Biochemist: The target is a PTS EIIA type-4 domain-containing protein from Thermoanaerobacteraceae: MKVIIVTHGPLARAFVESAKLILGDTVDSYVDIIDFYPYDSMETIKEKIRFQIELLDKRENNVIVLTDLKGGTPFNAAVSLLQDYKFYLIAGINLPMLLEILLTSSEELDSKIIQKIVEIARENITVMYLG

The starting binder is a 94-residue minibinder: MLSAEEQAERMRKAVEERSPRPGEEVIREFAERPGISAEEFFEGLRVLAEEYDPIDNSPLFYIMNPLRKMNGEKYREGLRVIREVREEKRRRRR

Backbone model:
């Protein structure tokens, strides 16, 4: 299993560093990051994602691409690659989503598990107030 | 109160105000240097894969991506070299 986190600026690295505080340094074995800055084009981001997928050993069986903003450049670049490469694409990363992915066995990963992970991520967005 | 789109716009704006990543142009110039032998290229690539950030492949991307269309054989061999270095590093951490 390989997780590729593609975000505006330094956000992807911050997610990895936070995940390592909870899960330890083995997170580095499962995650790659791509930062999007204004000097990058959509084509450059697309090529960076492609490079990461092609860098994987052919024995790697599951790729998950995580983006920050639905409809942002990282997201659109990843969408354009779905015709050529097989991977799961999730927009709207938060820390619970990332942790749940990293705790999932690569052998168990399928579309049903991905949908459950997204549900968990959404359930961790809540509001509390006294009123 | 900010909508999701307004929060996204604020984040994007903050990112755009930051400096570009250091060193990318220098790495790109290394990859385009004329006269480099295949042996020198792969040794340099091995050093970069060993020394650079294990999760940020931008330096390796800028070196390798021009080869993808210009020299597919060298591209595939470079991928193999990077994978070998990473596997070796992973074994040392266990």
């Amino acid at each position: 299993m390989k997780v590729i986190i593609v975000t505006h600026g330094p956000l992807a690295r911050a997610f990895v560093e936070s995940a390592k505080l909870i899960l330890g340094d083995t997170v580095d074995s499962y995650v790659d990051i791509i930062d999007f800055y204004p000097y990058d084009s959509m084509e450059t981001i697309k090529e960076k994602i492609r490079f990461q997928i092609e860098l994987l050993d052919k024995r790697e069986n599951n790729v998950i691409v995580l983006t920050d903003l639905k409809g942002g450049t990282p997201f659109n670049a990843a969408v354009s690659l779905l015709q050529d490469y097989k991977f799961y694409l999730i927009a709207g990363i938060n820390l619970p989503m990332l942790l749940e992915i990293l705790l999932t066995s690569s052998e168990e990963l399928d579309s049903k598990i991905i949908q459950k992970i997204v549900e968990i991520a959404r359930e961790n967005i809540t509001v509390m107030y006294l009123g | 109160m900010l909508s999701a789109e307004e929060q996204a716009e604020r984040m994007r704006k903050a990112v755009e105000e930051r400096s570009p990543r250091p060193g990318e142009e220098v790495i790109r110039e290394f990859a385009e240097r004329p006269g480099i032998s295949a042996e020198e290229f792969f040794e340099g690539l091995r050093v970069l894969a060993e020394e650079y950030d294990p999760i940020d492949n931008s330096p390796l991307f800028y070196i390798m991506n021009p080869l993808r269309k210009m020299n597919g054989e060298k591209y595939r061999e470079g991928l193999r070299v990077i994978r070998e270095v990473r596997e070796e590093k992973r074994r040392r951490r266990r």

How does it sit?

Structural biologist: Every structure and outcome here is computed, not measured. The binder's fourth and fifth helices lie against the target helix bearing Glu47, Phe51 and Leu55. A binder loop runs beside the target strand at Ile33 and reaches the target's Arg13.

Biochemist: What does Asp56→Glu + Asn57→Leu do?

Structural biologist: Loop residue Asp56 rests on target Ile33, while Asn57, in helix four, hydrogen-bonds to target Asp32 and Gln52. The mutant is predicted to bind better and becomes the parent, the design carried forward. Glu56 adds a salt bridge to target Arg13, and Leu57 trades the hydrogen bonds for hydrophobic contact with target Leu55. Either could be responsible.

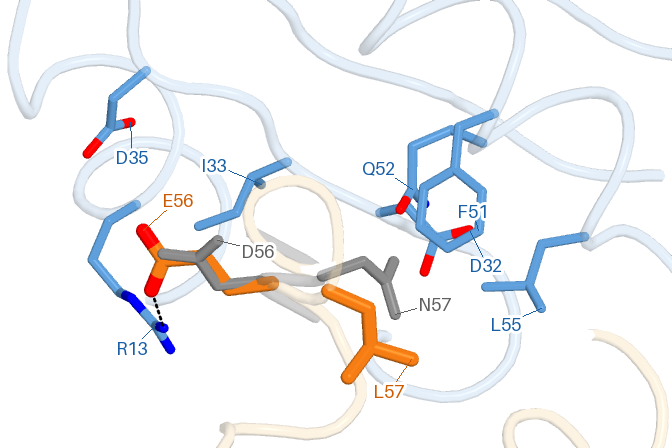
Asp56→Glu + Asn57→Leu near target Arg13, Ile33 and Leu55, with old side chains gray, new ones orange and target residues blue. Each close-up shows one of several predicted models, with close polar atoms joined by dashes; the text counts only contacts that most of the models share.

Biochemist: And Ala31→Val, in helix two?

Structural biologist: Ala31 has no steady contact with the target. Predicted affinity rises, so this is the new parent. Val31 makes none either, leaving the gain unexplained by contacts.

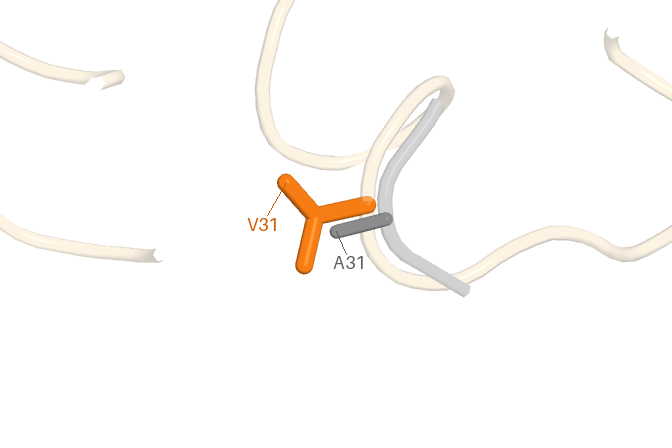
Ala31→Val, with no target residue close enough to draw.

Biochemist: What about Ile55→Val + Ser58→Ala?

Structural biologist: Loop residue Ile55 nestles among target Arg13, Val16, Asp28, Val31 and Ile33, with a backbone hydrogen bond to Ile33. Ser58, in helix four, meets target Ile34, Lys48 and Gln52. The mutant scores far below the parent. Val55 only grazes Ile33, and Ala58 retains just Lys48. Both are smaller, which may loosen the fit.

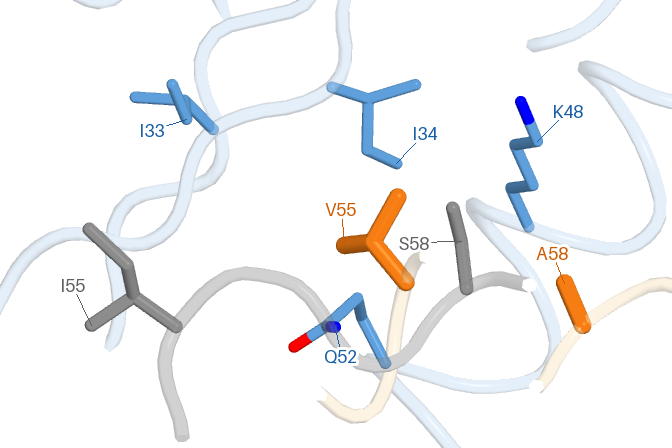
Ile55→Val + Ser58→Ala near target Ile33, Ile34, Lys48 and Gln52, with the old binder laid onto the new pose.

Biochemist: How does Arg18→Leu + Arg68→Asn fare?

Structural biologist: Arg18, in a loop, leans on target Tyr39. Arg68, in helix four, pairs with target Glu47, though close to the target's positive Arg50. By the model, this mutant is far less likely to bind. It cannot be placed reliably, so the two mutations' effects can't be separated.

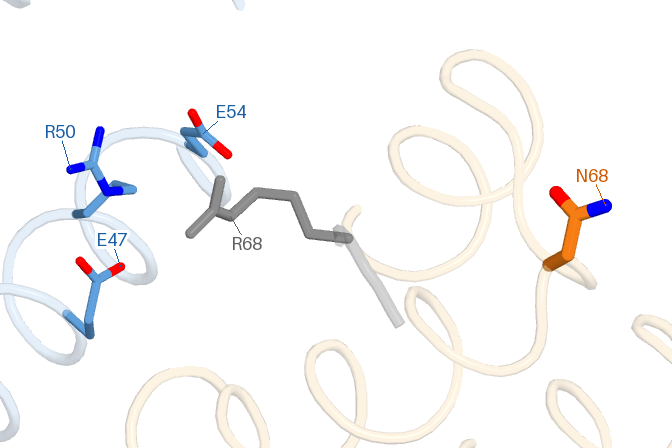
Arg68→Asn near target Glu47, Arg50 and Glu54, with the mutant laid onto the parent's pose.

Biochemist: Suppose we take Ile55→Leu + Arg83→Glu.

Structural biologist: Ile55 holds the loop against the target strand, and Arg83, in helix five, hydrogen-bonds to the backbone of target Glu54, Leu55 and Leu56. The modelled interaction gets weaker. The binder's Leu55 keeps its backbone bond but touches only target Val16 and Asp28. Glu83 cannot donate hydrogen bonds to backbone carbonyls. Either loss could matter.

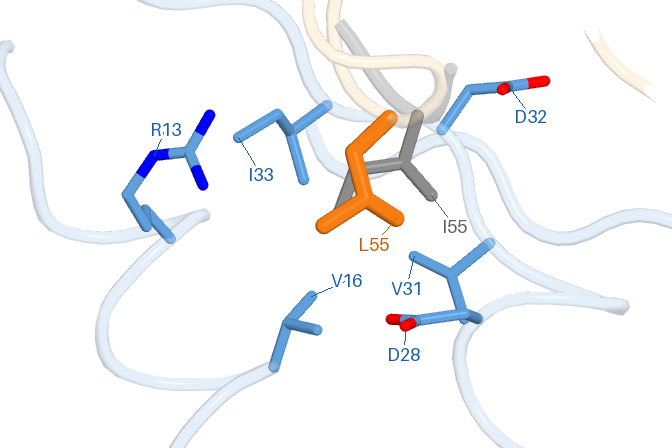
Ile55→Leu among target Arg13, Val16, Asp28 and Ile33.

Biochemist: And Asp53→Glu + Arg86→Met?

Structural biologist: Loop residue Asp53 forms a salt bridge with target Arg13, and Arg86, in helix five, forms one with target Asp32. Predicted affinity falls. Glu53 keeps its bridge, but neutral Met86 has no lasting contact, and binder Ile55 slips off target Arg13 and Val16. The cost may lie in the lost charge pair or a shifted loop.

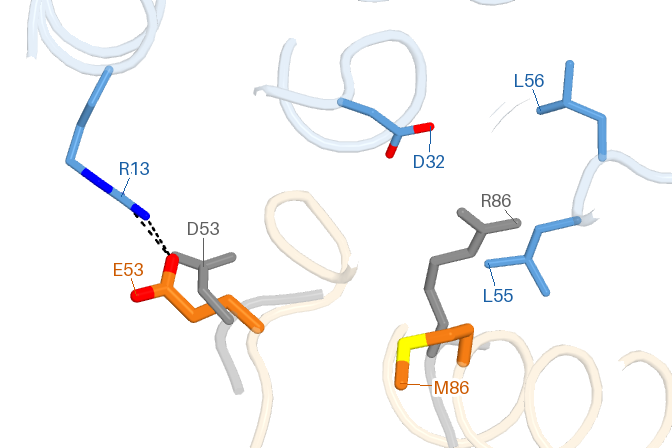
Asp53→Glu + Arg86→Met beside target Arg13 and Asp32.

Biochemist: What happens with Arg93→Ser?

Structural biologist: Arg93, at the end of helix five, pairs with target Asp28. The mutant scores level with the parent, which stays. Ser93 loses the bridge, suggesting that this peripheral pair is worth little.

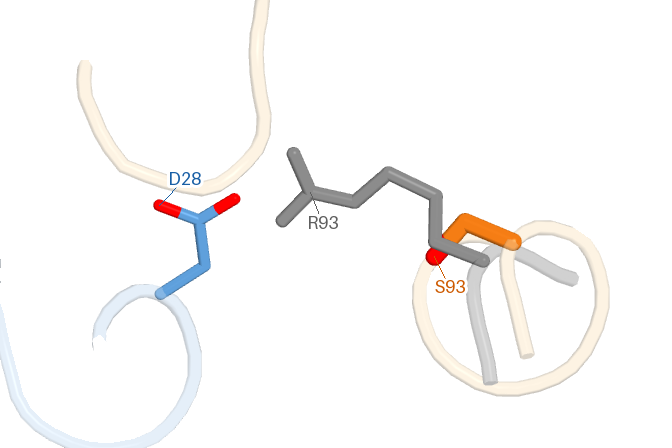
Arg93→Ser beside target Asp28.

Biochemist: And Arg68→Asn alone?

Structural biologist: That replaces the arginine paired with target Glu47. The mutant is predicted to bind far worse. Short, neutral Asn68 merely brushes target Glu54, so the bridge probably matters despite the target's nearby Arg50. This mutation could by itself account for the earlier result with Arg18→Leu.

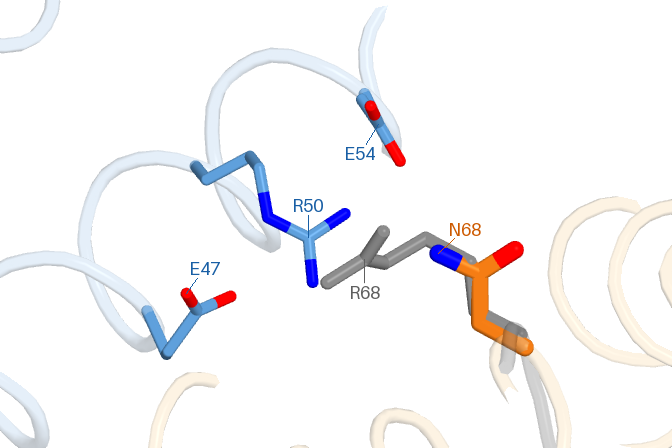
Arg68→Asn near target Glu47, Arg50 and Glu54.

Biochemist: What does Pro54→Arg do in the loop?

Structural biologist: Pro54 only skims target Asp32. Predicted affinity is essentially unchanged, and the parent is kept. Arg54 hydrogen-bonds to the backbone of target Asp28, but an exposed bond may offer little over one to water.

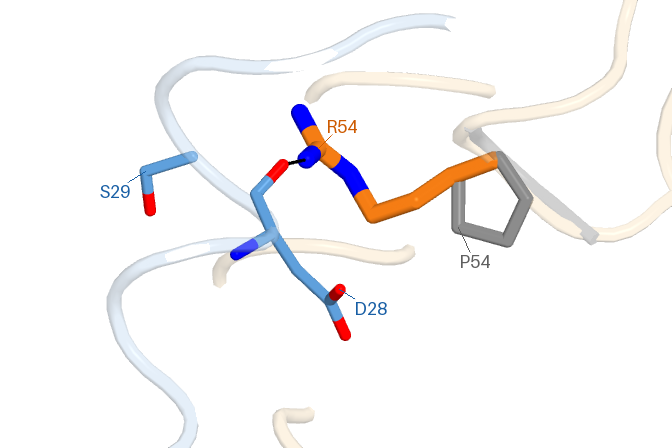
Pro54→Arg beside target Asp28 and Ser29.

Biochemist: How about Asp53→Ala + Ser58→Phe?

Structural biologist: Asp53 pairs with target Arg13, and Ser58 sits between target Ile34, Lys48 and Gln52. The modelled interaction gets much weaker. Ala53 loses the bridge, Phe58 meets target Asp35 instead of Gln52, and binder Ile55 loses side-chain contact with Arg13 and Ile33. Lost charge or added bulk may dislodge the loop.

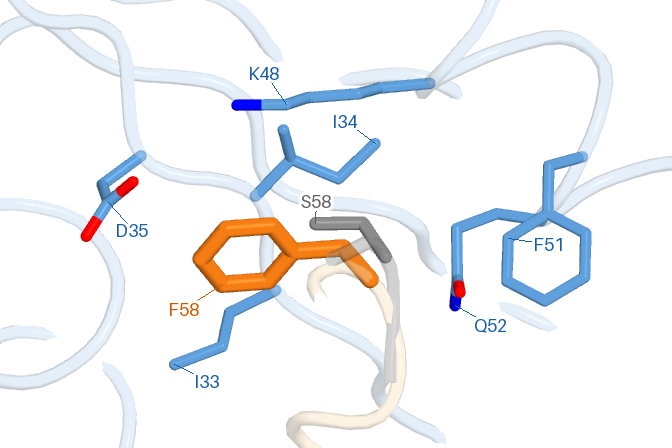
Ser58→Phe among target Ile34, Asp35, Lys48 and Gln52.

Biochemist: And Ser58→Arg + Leu79→Gln?

Structural biologist: Ser58 occupies that same niche, while Leu79, in helix five, lies against target Phe51, Glu54 and Leu55. This mutant scores far below the parent, with no dependable placement. Arginine may crowd the niche and repel target Lys48, or polar glutamine may suit the hydrophobic patch poorly.

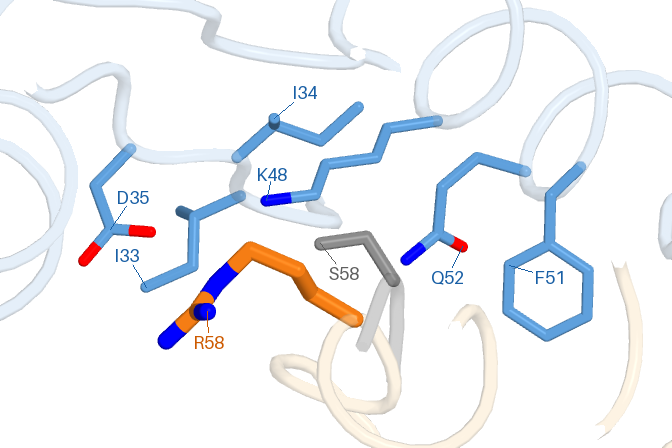
Ser58→Arg near target Ile34, Lys48 and Gln52.

Biochemist: What about Leu57→Asn + Met70→Lys?

Structural biologist: Leu57 touches target Leu55, whereas Met70, also in helix four, has no steady partner. The mutant is predicted to bind worse. Asn57 regains its hydrogen bond to target Gln52, and Lys70 makes no steady contact. Hydrophobic contact may serve position 57 better, though Lys70 could contribute indirectly.

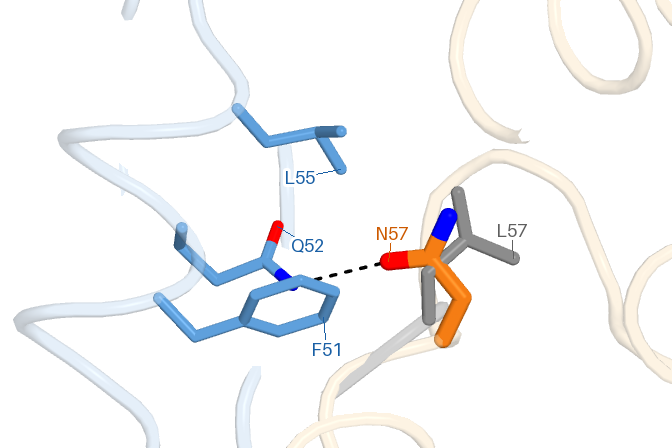
Leu57→Asn near target Phe51, Gln52 and Leu55.

Biochemist: Now consider Phe61→Ala + Ile82→Val.

Structural biologist: Phe61, in helix four, spreads over target Thr44, Glu47, Lys48 and Phe51. Ile82, in helix five, meets target Phe51 and Leu55. The modelled interaction gets stronger, making this the parent. Ala61 retains Lys48 and Phe51, and Val82 retains Leu55. The binder's Pro20, Tyr62 and Lys69 now reach target Thr44, Lys48 and Glu43, respectively. Less bulk perhaps lets the helices settle closer, though neither mutation is isolated.

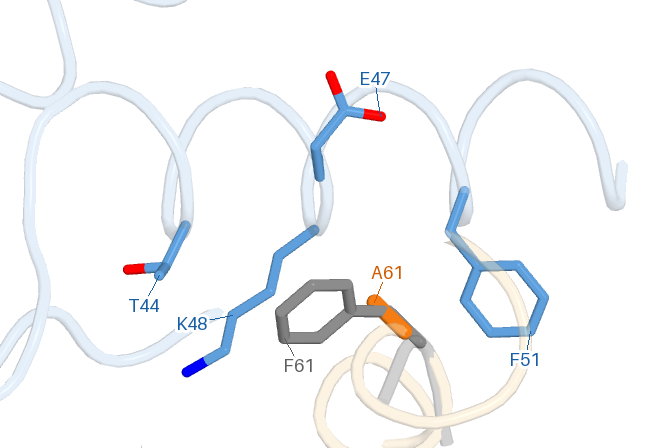
Phe61→Ala against target Thr44, Glu47, Lys48 and Phe51.

Biochemist: What does Leu79→Tyr do?

Structural biologist: Leu79 covers target Phe51, Glu54 and Leu55. Predicted affinity falls sharply. Tyr79 loses Phe51 and hydrogen-bonds to the backbone of target Glu54, while binder Arg83 loses its bond there. Together with the glutamine mutant, this suggests the site prefers a purely hydrophobic side chain of leucine's size.

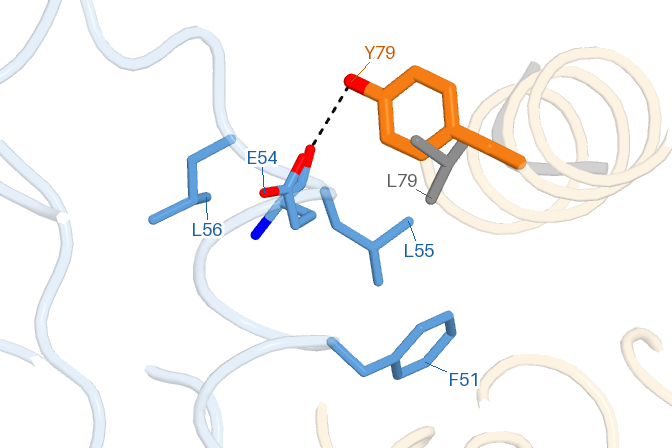
Leu79→Tyr near target Phe51, Glu54 and Leu55.

Biochemist: And Glu56→Asp + Arg86→Lys?

Structural biologist: Glu56 pairs with target Arg13, and Arg86 with target Asp32. The mutant scores about the same as the parent, which remains. Both bridges survive, although binder Lys69 loses its own to target Glu43. Charge seems to count more than exact shape at the mutated positions.

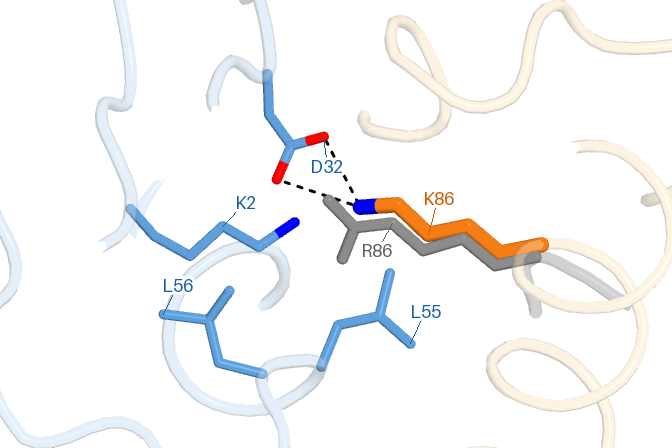
Arg86→Lys near target Lys2 and Asp32.

Biochemist: How does Arg18→Gly fare?

Structural biologist: Arg18 lies against target Tyr39. The mutant is less likely to bind, by the model. Gly18 hardly reaches the ring, and binder Lys69 loses its bridge to target Glu43. Removing the side chain probably costs packing and may loosen the loop.

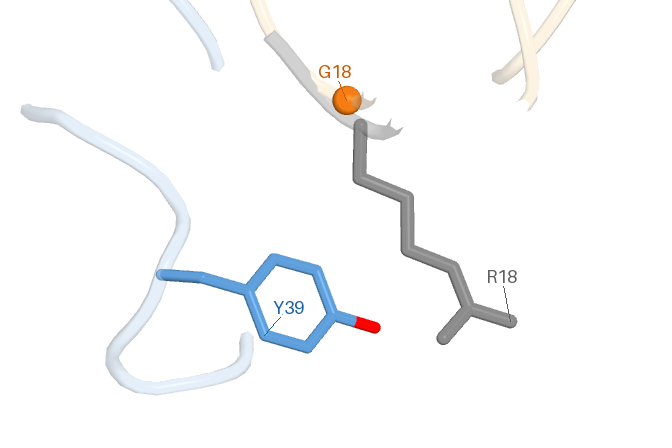
Arg18→Gly beside target Tyr39.

Biochemist: And Asp53→Phe + Met64→Leu?

Structural biologist: Asp53 pairs with target Arg13, and Met64, in helix four, rests on target Phe51. The mutant is predicted to bind far worse. Leu64 still meets Phe51, but Phe53 scarcely touches Arg13, and binder Ile55 loses it too. The missing charge is the likelier cause, though the mutations come together.

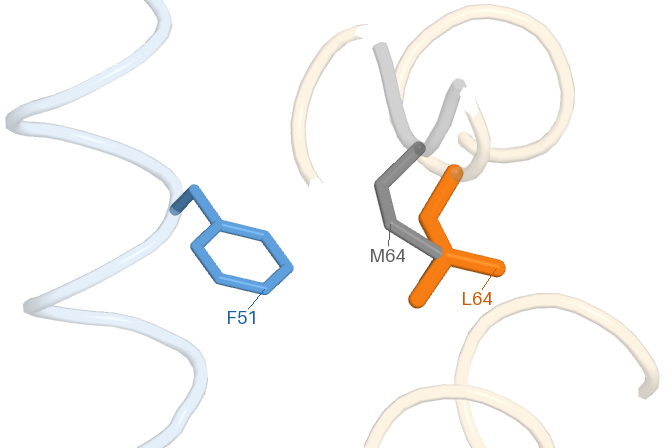
Met64→Leu against target Phe51.

Biochemist: Which design is best overall?

Structural biologist: The one carrying Ala31→Val + Asp56→Glu + Asn57→Leu + Phe61→Ala + Ile82→Val. It scores far above the start, with a confidently predicted interface.

Its sequence is: MLSAEEQAERMRKAVEERSPRPGEEVIREFVERPGISAEEFFEGLRVLAEEYDPIELSPLAYIMNPLRKMNGEKYREGLRVVREVREEKRRRRR

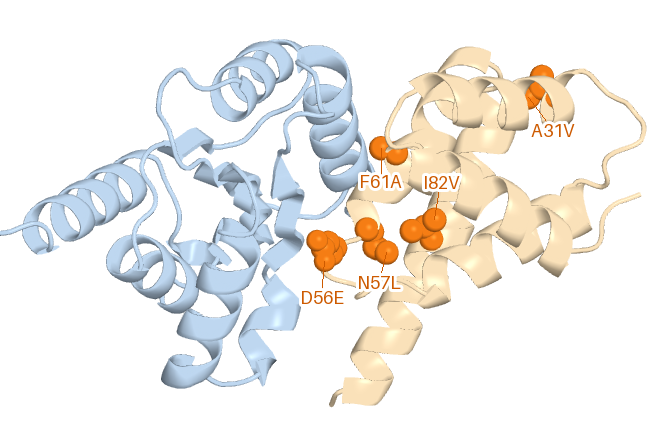
The final complex, with the target pale blue, the binder pale orange and side chains differing from the start as orange spheres.

Biochemist: So what does this target want from a binder?

Structural biologist: The predictions favor hydrophobic cover over target Phe51 and Leu55, from binder Leu57, Leu60, Met64 and especially Leu79, with the smaller Ala61 and Val82 alongside. They also favor Arg68 facing target Glu47 and Arg18 against target Tyr39.

The support for other preferences comes from paired mutations and is less certain. These are binder Ile55 at the target strand, Ser58 in its niche, Asp53 and an acid at 56 facing target Arg13, Arg83 bonding to the target backbone, and a positive residue at 86 for target Asp32. Positions 54 and 93 look tolerant.

The predictions argue against bulk at 58, polar or aromatic residues at 79, and removing the charge at 53 or 68.